# A Minibinder on a Tetratricopeptide Repeat Surface: A Study in Successive Changes

A phenylalanine on the target's first helix, flanked by a tryptophan and small alanines, gives this site its character: a greasy aromatic patch ringed by charged residues. The target is a tetratricopeptide repeat protein from Pseudomonadota, a family built of paired helices that commonly serve as docking surfaces for other proteins. The binder is a small helical protein. Nothing described here has been tested at the bench; structures and outcomes alike are computed predictions.

Target sequence: QDDFEAVKWFRKAAEQGYAEAKFNLGLMYSKGRGVKQDDFEAVKWFRKAAEQGYAEAKFNLGLMYSKGRGVKQDDFEA

Starting binder sequence: MSREEFRKRLYEIAREIAREAFKKGKYSLDISKEEFKERMRKRGLPVDDKLLGFLYNSFKLYFKDEIERLKAEQ

Computed backbone of the complex, before any changes:
Amino acid sequence: QDDFEAVKWFRKAAEQGYAEAKFNLGLMYSKGRGVKQDDFEAVKWFRKAAEQGYAEAKFNLGLMYSKGRGVKQDDFEA
Amino acid sequence: MSREEFRKRLYEIAREIAREAFKKGKYSLDISKEEFKERMRKRGLPVDDKLLGFLYNSFKLYFKDEIERLKAEQ
């Protein structure tokens, strides 16, 4: 399956420190592609990419917070 | 070319191709890994073989994401 194989590649690259791969994993979890949909995992991966200065991940993290996705209610700080 | 600049161009190329395909009613990307590499090279984006699998799959993800966005805008 294309999505399952894509996740495998993204995990390998993320383990090597590629911020783009961490962002891609966030997208896959947020949409349930190749993995079971999981907003908390998506936020986790977006944060990791954002910590490396990946601007698209920071933007998507903000969207998740604004929509209350993958965050606890008391974590609404943005 | 910086890695960040390479990444942004790759992302925009995938979206461009998705929009053109969408206009023709095509919702899947039917290019091989080898064709992807050659197309990127011709656009000034040489793909390191060590990263080919990762970049090709990223490209397909960005294409599919744009198709889904366009469907939602209909």

The patch centers on target Phe10, with Ala6, Trp9, Ala13 and Ala21 nearby. In the starting model, the binder's third helix supplied most of the interface. Its Phe54 and Leu61 lay against Phe10, Asn57 touched Ala6 and Phe10, and Tyr62 hydrogen-bonded to target Asn24. Around them, binder Lys60, Lys64 and Asp65 paired with target Asp2, Asp3 and Lys31. The binder's first helix added Arg3 and Arg7, near target Tyr18, Glu20 and Tyr54. Each variant below is compared with the incumbent, the best design so far.

1. The first variant carried R7K, on the binder's first helix. The call: predicted binding was down, and the incumbent stayed. Arg7 had lain against target Glu20 and Tyr54; for Lys7 the model settled on no reliable placement. Both residues are positively charged, but lysine's charge is more concentrated and costlier to strip of water, which may make it the poorer partner for this surface.

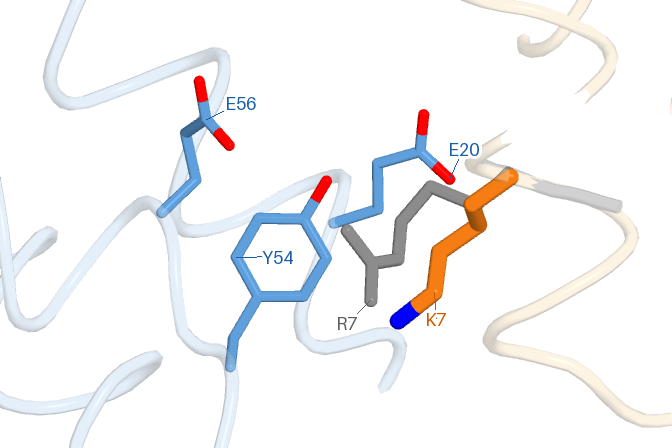
R7K in close-up, with the old side chain gray, the new one orange, and target Glu20, Tyr54 and Glu56 blue. Only one of the repeated predictions is pictured each time, with dashes for its possible hydrogen bonds; some don't hold up in repeat predictions, and the text doesn't count them.

2. The next variant carried N57H, on the third helix. Incorporating it was predicted to boost affinity greatly, and it became the incumbent. Asn57 had touched target Ala6 and Phe10; His57 kept both and also reached Glu5 and Trp9. A plausible reason is that histidine's flat ring covers more of the aromatic patch than asparagine's small amide can.

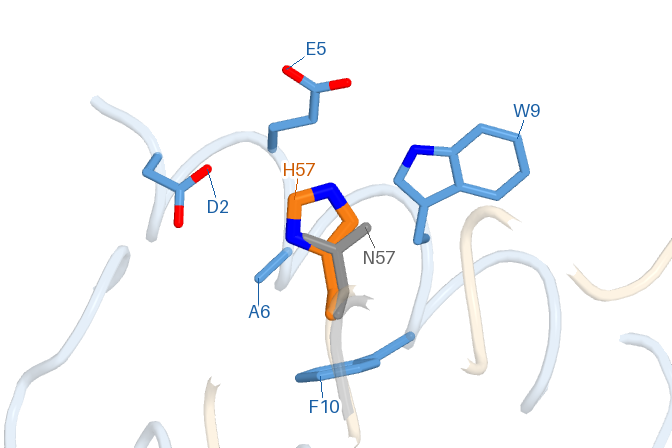
N57H beside target Asp2, Glu5, Ala6, Trp9 and Phe10.

3. R3L + Y62T changed the first and third helices together. Scoring suggested far poorer binding to the target, and the incumbent was kept. Arg3 had rested on target Tyr18 and paired with Glu20, while Tyr62 had touched and hydrogen-bonded to Asn24. Neither replacement could be placed with confidence. Leucine cannot answer Glu20's charge and threonine lacks tyrosine's reach, so either change may have hurt; the pair does not say which.

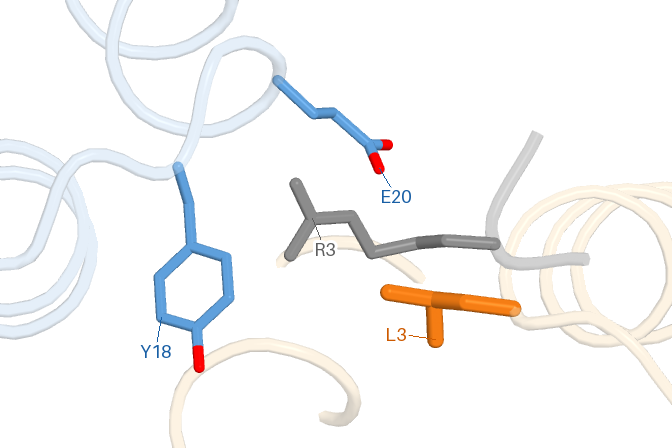
The R3L change, with target Tyr18 and Glu20.

4. L61S + D65E altered two third-helix positions. With the incumbent as the baseline, the pair was predicted to lower affinity severely, and it was not carried forward. Leu61 had nestled among target Phe10, Asn24, Leu27 and Met28, and Asp65 had paired with Lys31. The model gave no dependable position for either new residue. Serine is small and polar, probably a poor filler for a greasy pocket; glutamate keeps aspartate's charge on a longer chain. Their shares cannot be separated.

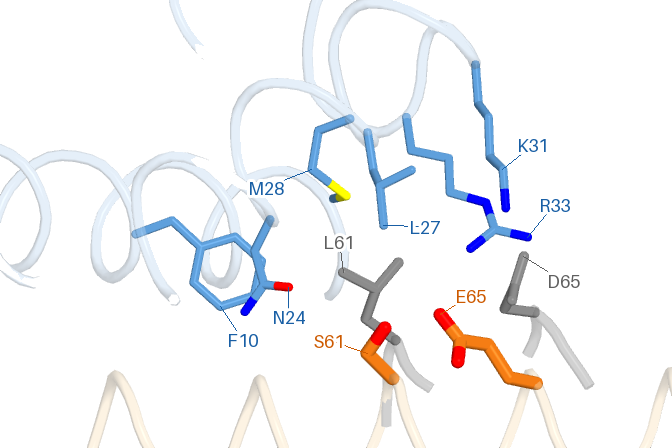
L61S + D65E, with target Phe10, Asn24, Leu27, Met28, Lys31 and Arg33.

5. K33E + F54K joined a second-helix change to one on the third. When both were applied, contact with the target was predicted to weaken drastically, so the incumbent held. Lys33 had only grazed target Glu5 and Trp9, whereas Phe54 had been pressed against Phe10, Ala13, Glu20 and Ala21. Neither new side chain had a trustworthy placement. A charged lysine is likely to be costly to bury where a phenyl ring had sat, though K33E may have contributed.

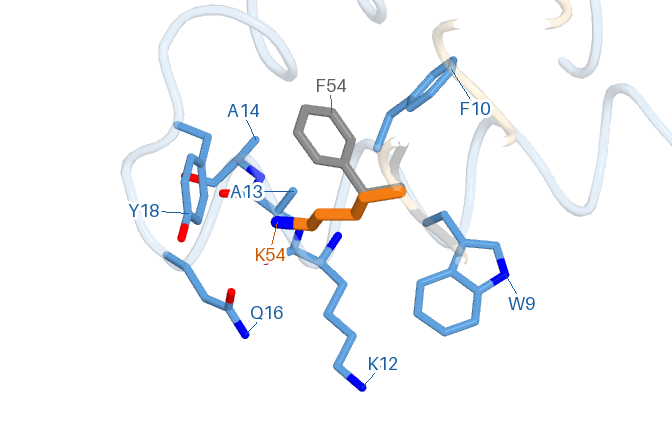
F54K laid onto the earlier design's pose, near target Trp9, Phe10, Ala13 and Tyr18.

6. K33Q + L61Q placed a glutamine on each of the same two helices. Where these were made, the binder's predicted affinity slipped, and the incumbent remained. Gln33 made no lasting contact. Gln61 held on to target Phe10 and Met28 and hydrogen-bonded to Asp3 and Arg33, but gave up Asn24 and Leu27. Elsewhere, Tyr62 exchanged its hydrogen bond to Asn24 for one to Glu20. New polar bonds perhaps did not repay the loss of greasy contact.

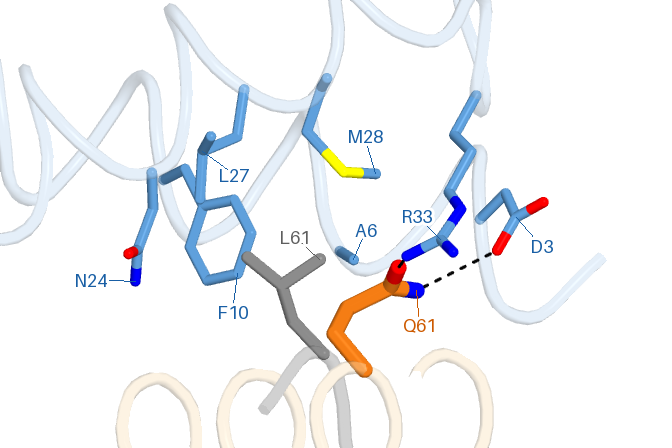
L61Q with target Asp3, Phe10, Asn24, Leu27, Met28 and Arg33.

7. D65P put a proline in the third helix. The call: binding was predicted to be far down, leaving the incumbent in place. Asp65's salt bridge with target Lys31 vanished, as did neighboring links from Tyr62 to Asn24, Lys64 to Asp3 and Glu68 to Lys31. Proline fits poorly within a helix, so the damage may have come from a disturbed backbone as well as from the missing charge.

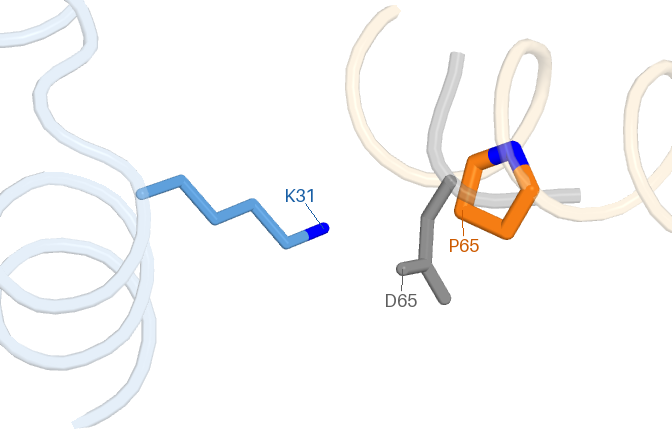
D65P opposite target Lys31.

8. R3H changed the first helix. Incorporating it was predicted to boost affinity, and His3 was carried forward. The contacts do not explain this. Arg3 had touched target Tyr18 and paired with Glu20, yet His3 showed no lasting contact in this model, and Arg7 also lost a salt bridge with Glu56. The gain is best recorded as unexplained.

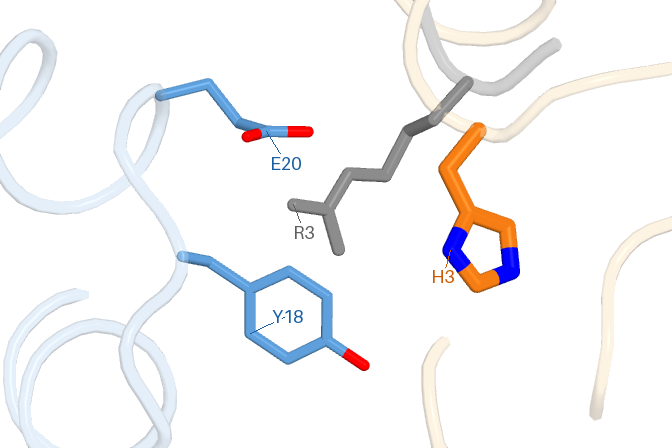
R3H with target Tyr18 and Glu20.

9. R41K + L55Y paired a second-helix change with one on the third. Scoring suggested much poorer binding, and the incumbent stood. Neither Arg41 nor Lys41 met the target; Leu55 had not either, and Tyr55 merely brushed Glu20. His3 gained target Tyr18 while Phe54 lost it. So small a shift hardly accounts for so large a drop. Tyrosine is bulkier and more polar than leucine and may have been hard to accommodate, but the pair leaves this open.

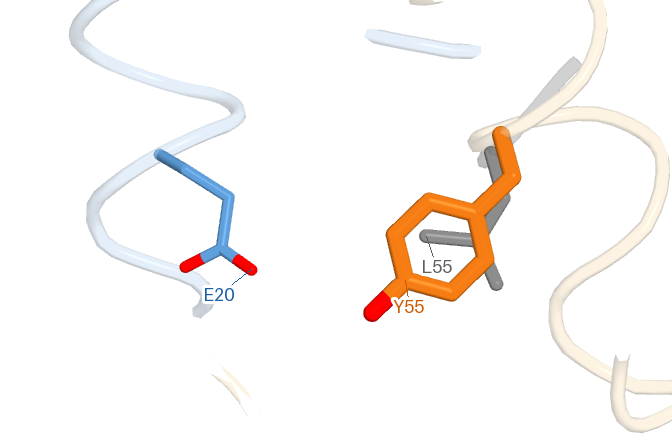
L55Y, from the pair R41K + L55Y, near target Glu20.

10. F54Q + H57Y changed two residues facing the aromatic patch. Against the incumbent, the pair was predicted to lower affinity by a wide margin, and it was dropped. Phe54 had covered target Phe10, Ala13, Tyr18, Glu20 and Ala21, with His57 alongside on Ala6, Trp9 and Phe10. The model was unsure where either replacement belonged. Glutamine's polar amide is probably a weak substitute for a phenyl ring here; the effect of Tyr57 alone remains unknown.

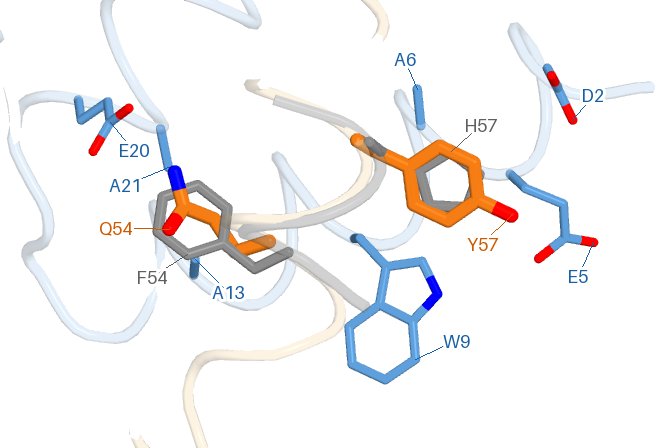
F54Q + H57Y around target Glu5, Ala6, Trp9, Ala13, Glu20 and Ala21.

11. P46K + L55Y joined a loop change to the third-helix tyrosine seen before. When they were applied, contact with the target was predicted to weaken greatly, and the incumbent was retained. Position 46 did not meet the target before or after. Tyr55 again only skimmed Glu20, and Tyr18 again passed from Phe54 to His3. With a different partner this time, L55Y becomes the likelier culprit, its bulk a possible reason, but it was never tried alone.

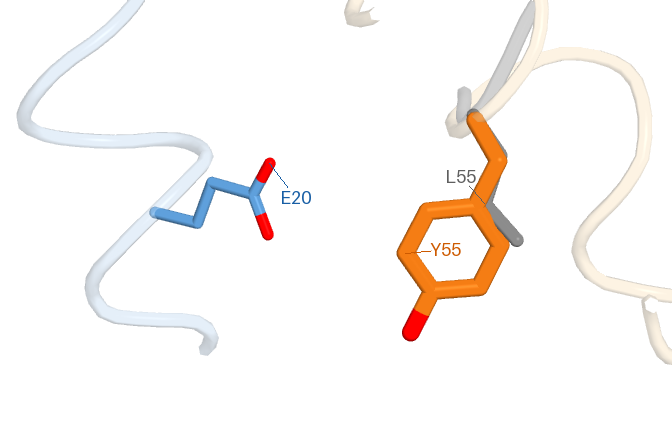
L55Y, from the pair P46K + L55Y, near target Glu20.

12. Y11L + R39E altered the first and second helices. Where they were made, predicted affinity climbed, and both were carried forward. Tyr11 had grazed target Glu56; Leu11 grazed both Tyr54 and Glu56. Position 39 met nothing in either model. Meanwhile binder Arg15 formed a salt bridge with Glu56. The smaller leucine may have left room for that pairing, though R39E could also have played a part.

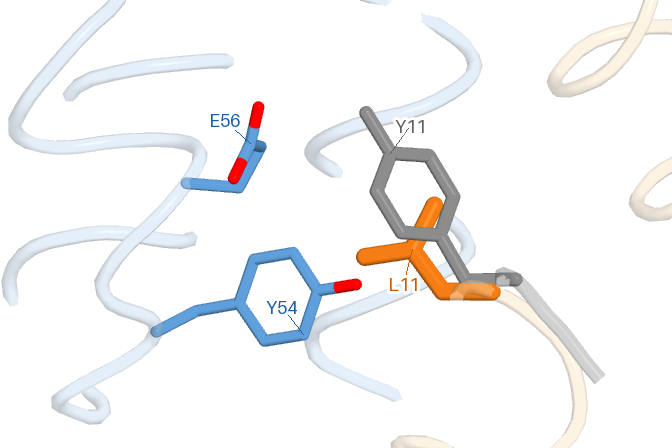
Y11L with target Tyr54 and Glu56.

13. E4S + R7M made two changes on the first helix. The call: binding was predicted to be up, and both joined the incumbent. Glu4 had made no lasting contact, while Ser4 lightly touched target Glu20. Arg7 had both rested on Glu20 and paired with it; Met7 kept only the packing. His3 gained a hydrogen bond to Glu20, and Phe54 lost Tyr18. Removing Glu4's negative charge from the neighborhood of Glu20 may have helped, but the two effects are not separated.

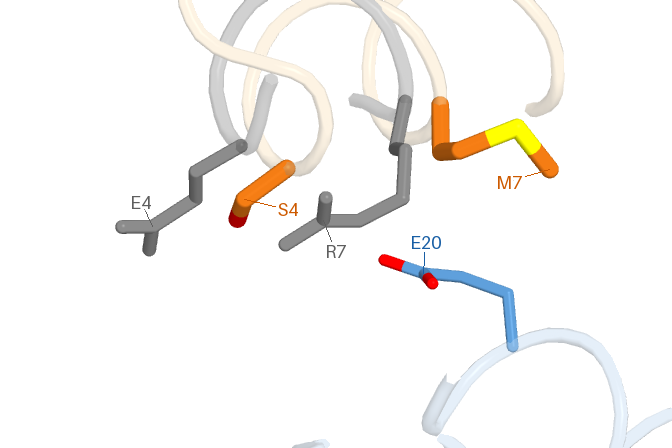
E4S + R7M beside target Glu20.

14. F54S + K60I changed two third-helix residues. Incorporating them was predicted to reduce affinity, so the incumbent stayed. Phe54 had lain against target Phe10, Ala13, Glu20 and Ala21; Ser54 made only glancing contact with Trp9, Phe10 and Ala13. Lys60 had paired with Asp2, and Ile60 had no such partner. Serine's small size and isoleucine's lack of charge are both plausible causes, and the variant cannot rank them.

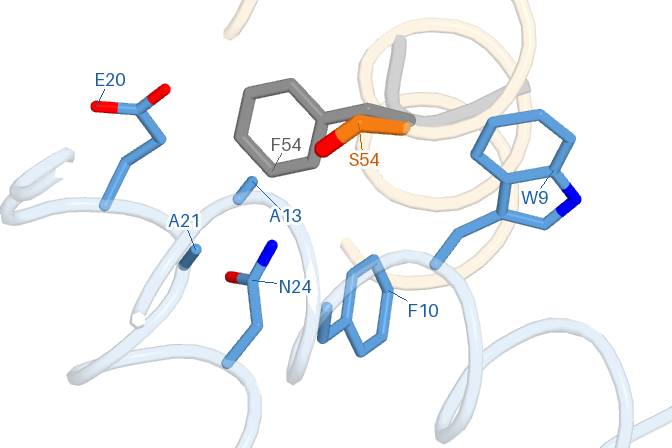
F54S with target Trp9, Phe10, Ala13, Glu20, Ala21 and Asn24.

15. L61F stood alone, on the third helix. Scoring suggested far poorer binding to the target, and the incumbent was kept. Phe61 still met target Phe10, Leu27 and Met28 and added Arg33, but lost Asn24. Farther off, salt bridges from Arg15 to Glu56 and Glu68 to Lys31 disappeared, and Tyr62 left Phe23. The bulkier ring, though greasy, may have fitted badly and pushed its surroundings out of register.

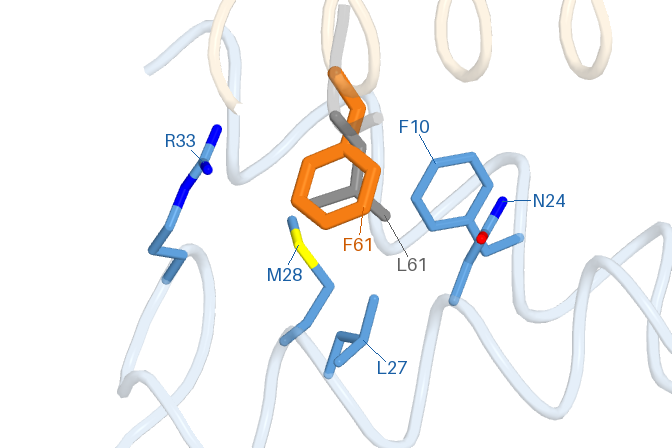
L61F among target Phe10, Asn24, Leu27, Met28 and Arg33.

16. Y62F, also single, removed one hydroxyl from the third helix. With the incumbent as the baseline, it was predicted to lower affinity severely, and it was not adopted. Tyr62 had rested on target Phe23 and Asn24 and hydrogen-bonded to Asn24; Phe62 only skimmed Asn24. Since the ring is otherwise the same, the missing hydroxyl, and with it the hydrogen bond, is the likely cause.

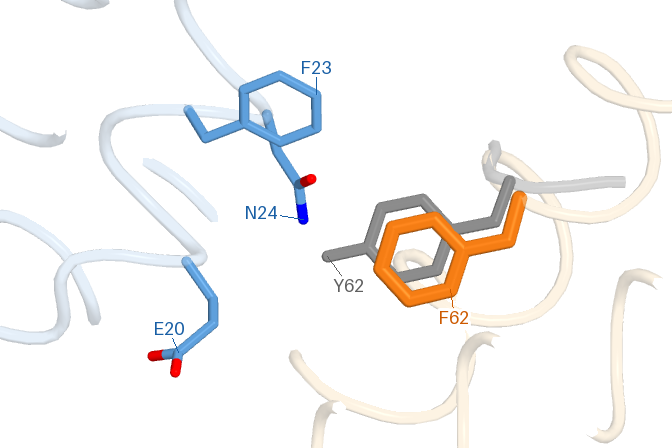
Y62F with target Glu20, Phe23 and Asn24.

17. H3A + R15Y changed two first-helix positions. When both were applied, contact with the target was predicted to weaken sharply, and the incumbent held. His3 had touched target Tyr18 and hydrogen-bonded to Glu20, and Arg15 had paired with Glu56. Neither Ala3 nor Tyr15 made a lasting contact. Alanine offers little to hold on with and tyrosine lacks arginine's charge, so both losses may count.

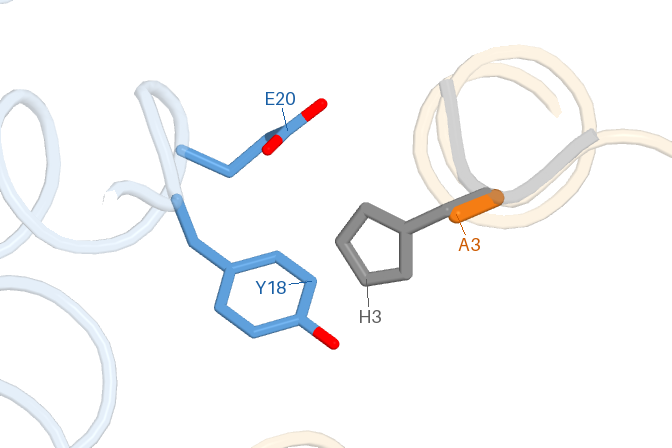
H3A with target Tyr18 and Glu20.

18. R69K changed the far end of the third helix. Where it was made, predicted affinity was essentially preserved, and with no gain to bank, the incumbent kept Arg69. That residue had paired with target Glu56, whereas Lys69 made no lasting contact. Binder Arg15 also pairs with Glu56 in the incumbent, which may be why the loss mattered so little.

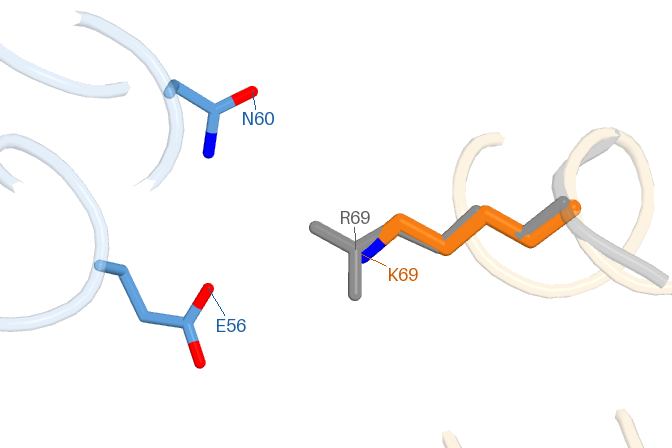
R69K with target Glu56 and Asn60.

19. M7G + F54H changed the first and third helices. The call: binding was predicted to be far down, and the incumbent stood. Met7 had rested on target Glu20; Gly7 only brushed Tyr54. His54 kept Ala13, Glu20 and Ala21 and hydrogen-bonded to Glu20, but lost Phe10. Histidine is more polar than phenylalanine and perhaps suits this greasy spot less well, while glycine offers no side chain at all. The blame cannot be divided.

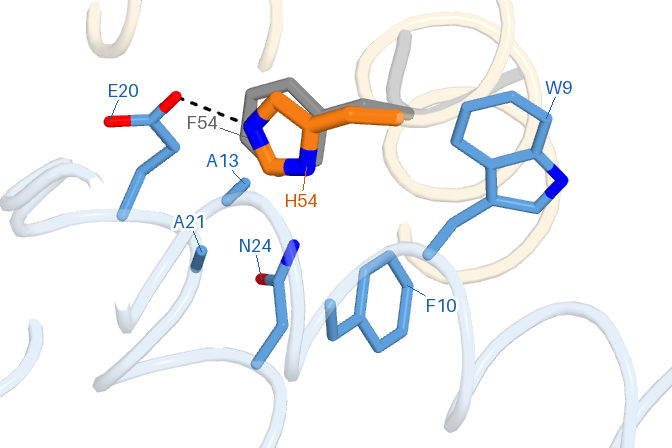
F54H with target Trp9, Phe10, Ala13, Glu20, Ala21 and Asn24.

The best design overall was therefore the incumbent reached with E4S + R7M. It combines R3H, E4S, R7M, Y11L, R39E and N57H, and it was predicted to bind far better than the start.

Final binder sequence: MSHSEFMKRLLEIAREIAREAFKKGKYSLDISKEEFKEEMRKRGLPVDDKLLGFLYHSFKLYFKDEIERLKAEQ

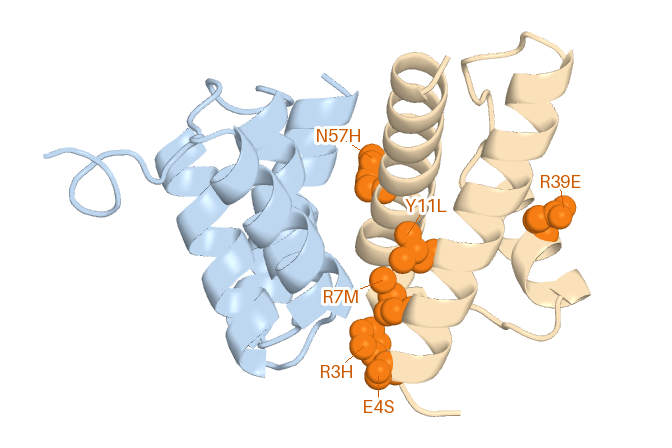
The whole final complex, target pale blue and binder pale orange, with the side chains that differ from the start shown as orange spheres.

What this target wants, as far as the predictions go, is a third helix that matches its aromatic patch closely. Position 54 favors phenylalanine against target Phe10, Ala13 and Ala21: lysine, glutamine, serine and histidine all appeared in losing variants, though always with a partner change. Position 61 favors leucine. Phenylalanine alone was predicted to be much worse, and serine and glutamine fared poorly in pairs, so both shape and greasiness seem to matter. Position 57 favors histidine over asparagine, beside Trp9 and Phe10.

Position 62 calls for tyrosine, whose hydroxyl appears to be needed at target Asn24. Around this core, charges should complement the target's: Lys60 and Lys64 face Asp2 and Asp3, while Asp65 and Glu68 face Lys31. Of these, only position 65 was changed alone, and there proline should be avoided.

The first helix is subtler. Position 3 favors histidine over arginine for reasons the contacts leave unclear, and position 7 disfavored lysine but accepted methionine alongside E4S. Arg15 offers a positive charge to Glu56, while position 69 tolerates either arginine or lysine. Tyrosine at position 55 is best avoided, since both variants carrying it were predicted to be much worse. The broader lesson is that a new contact does not guarantee a gain: the predictions favor side chains that suit their surroundings in size, polarity and charge together.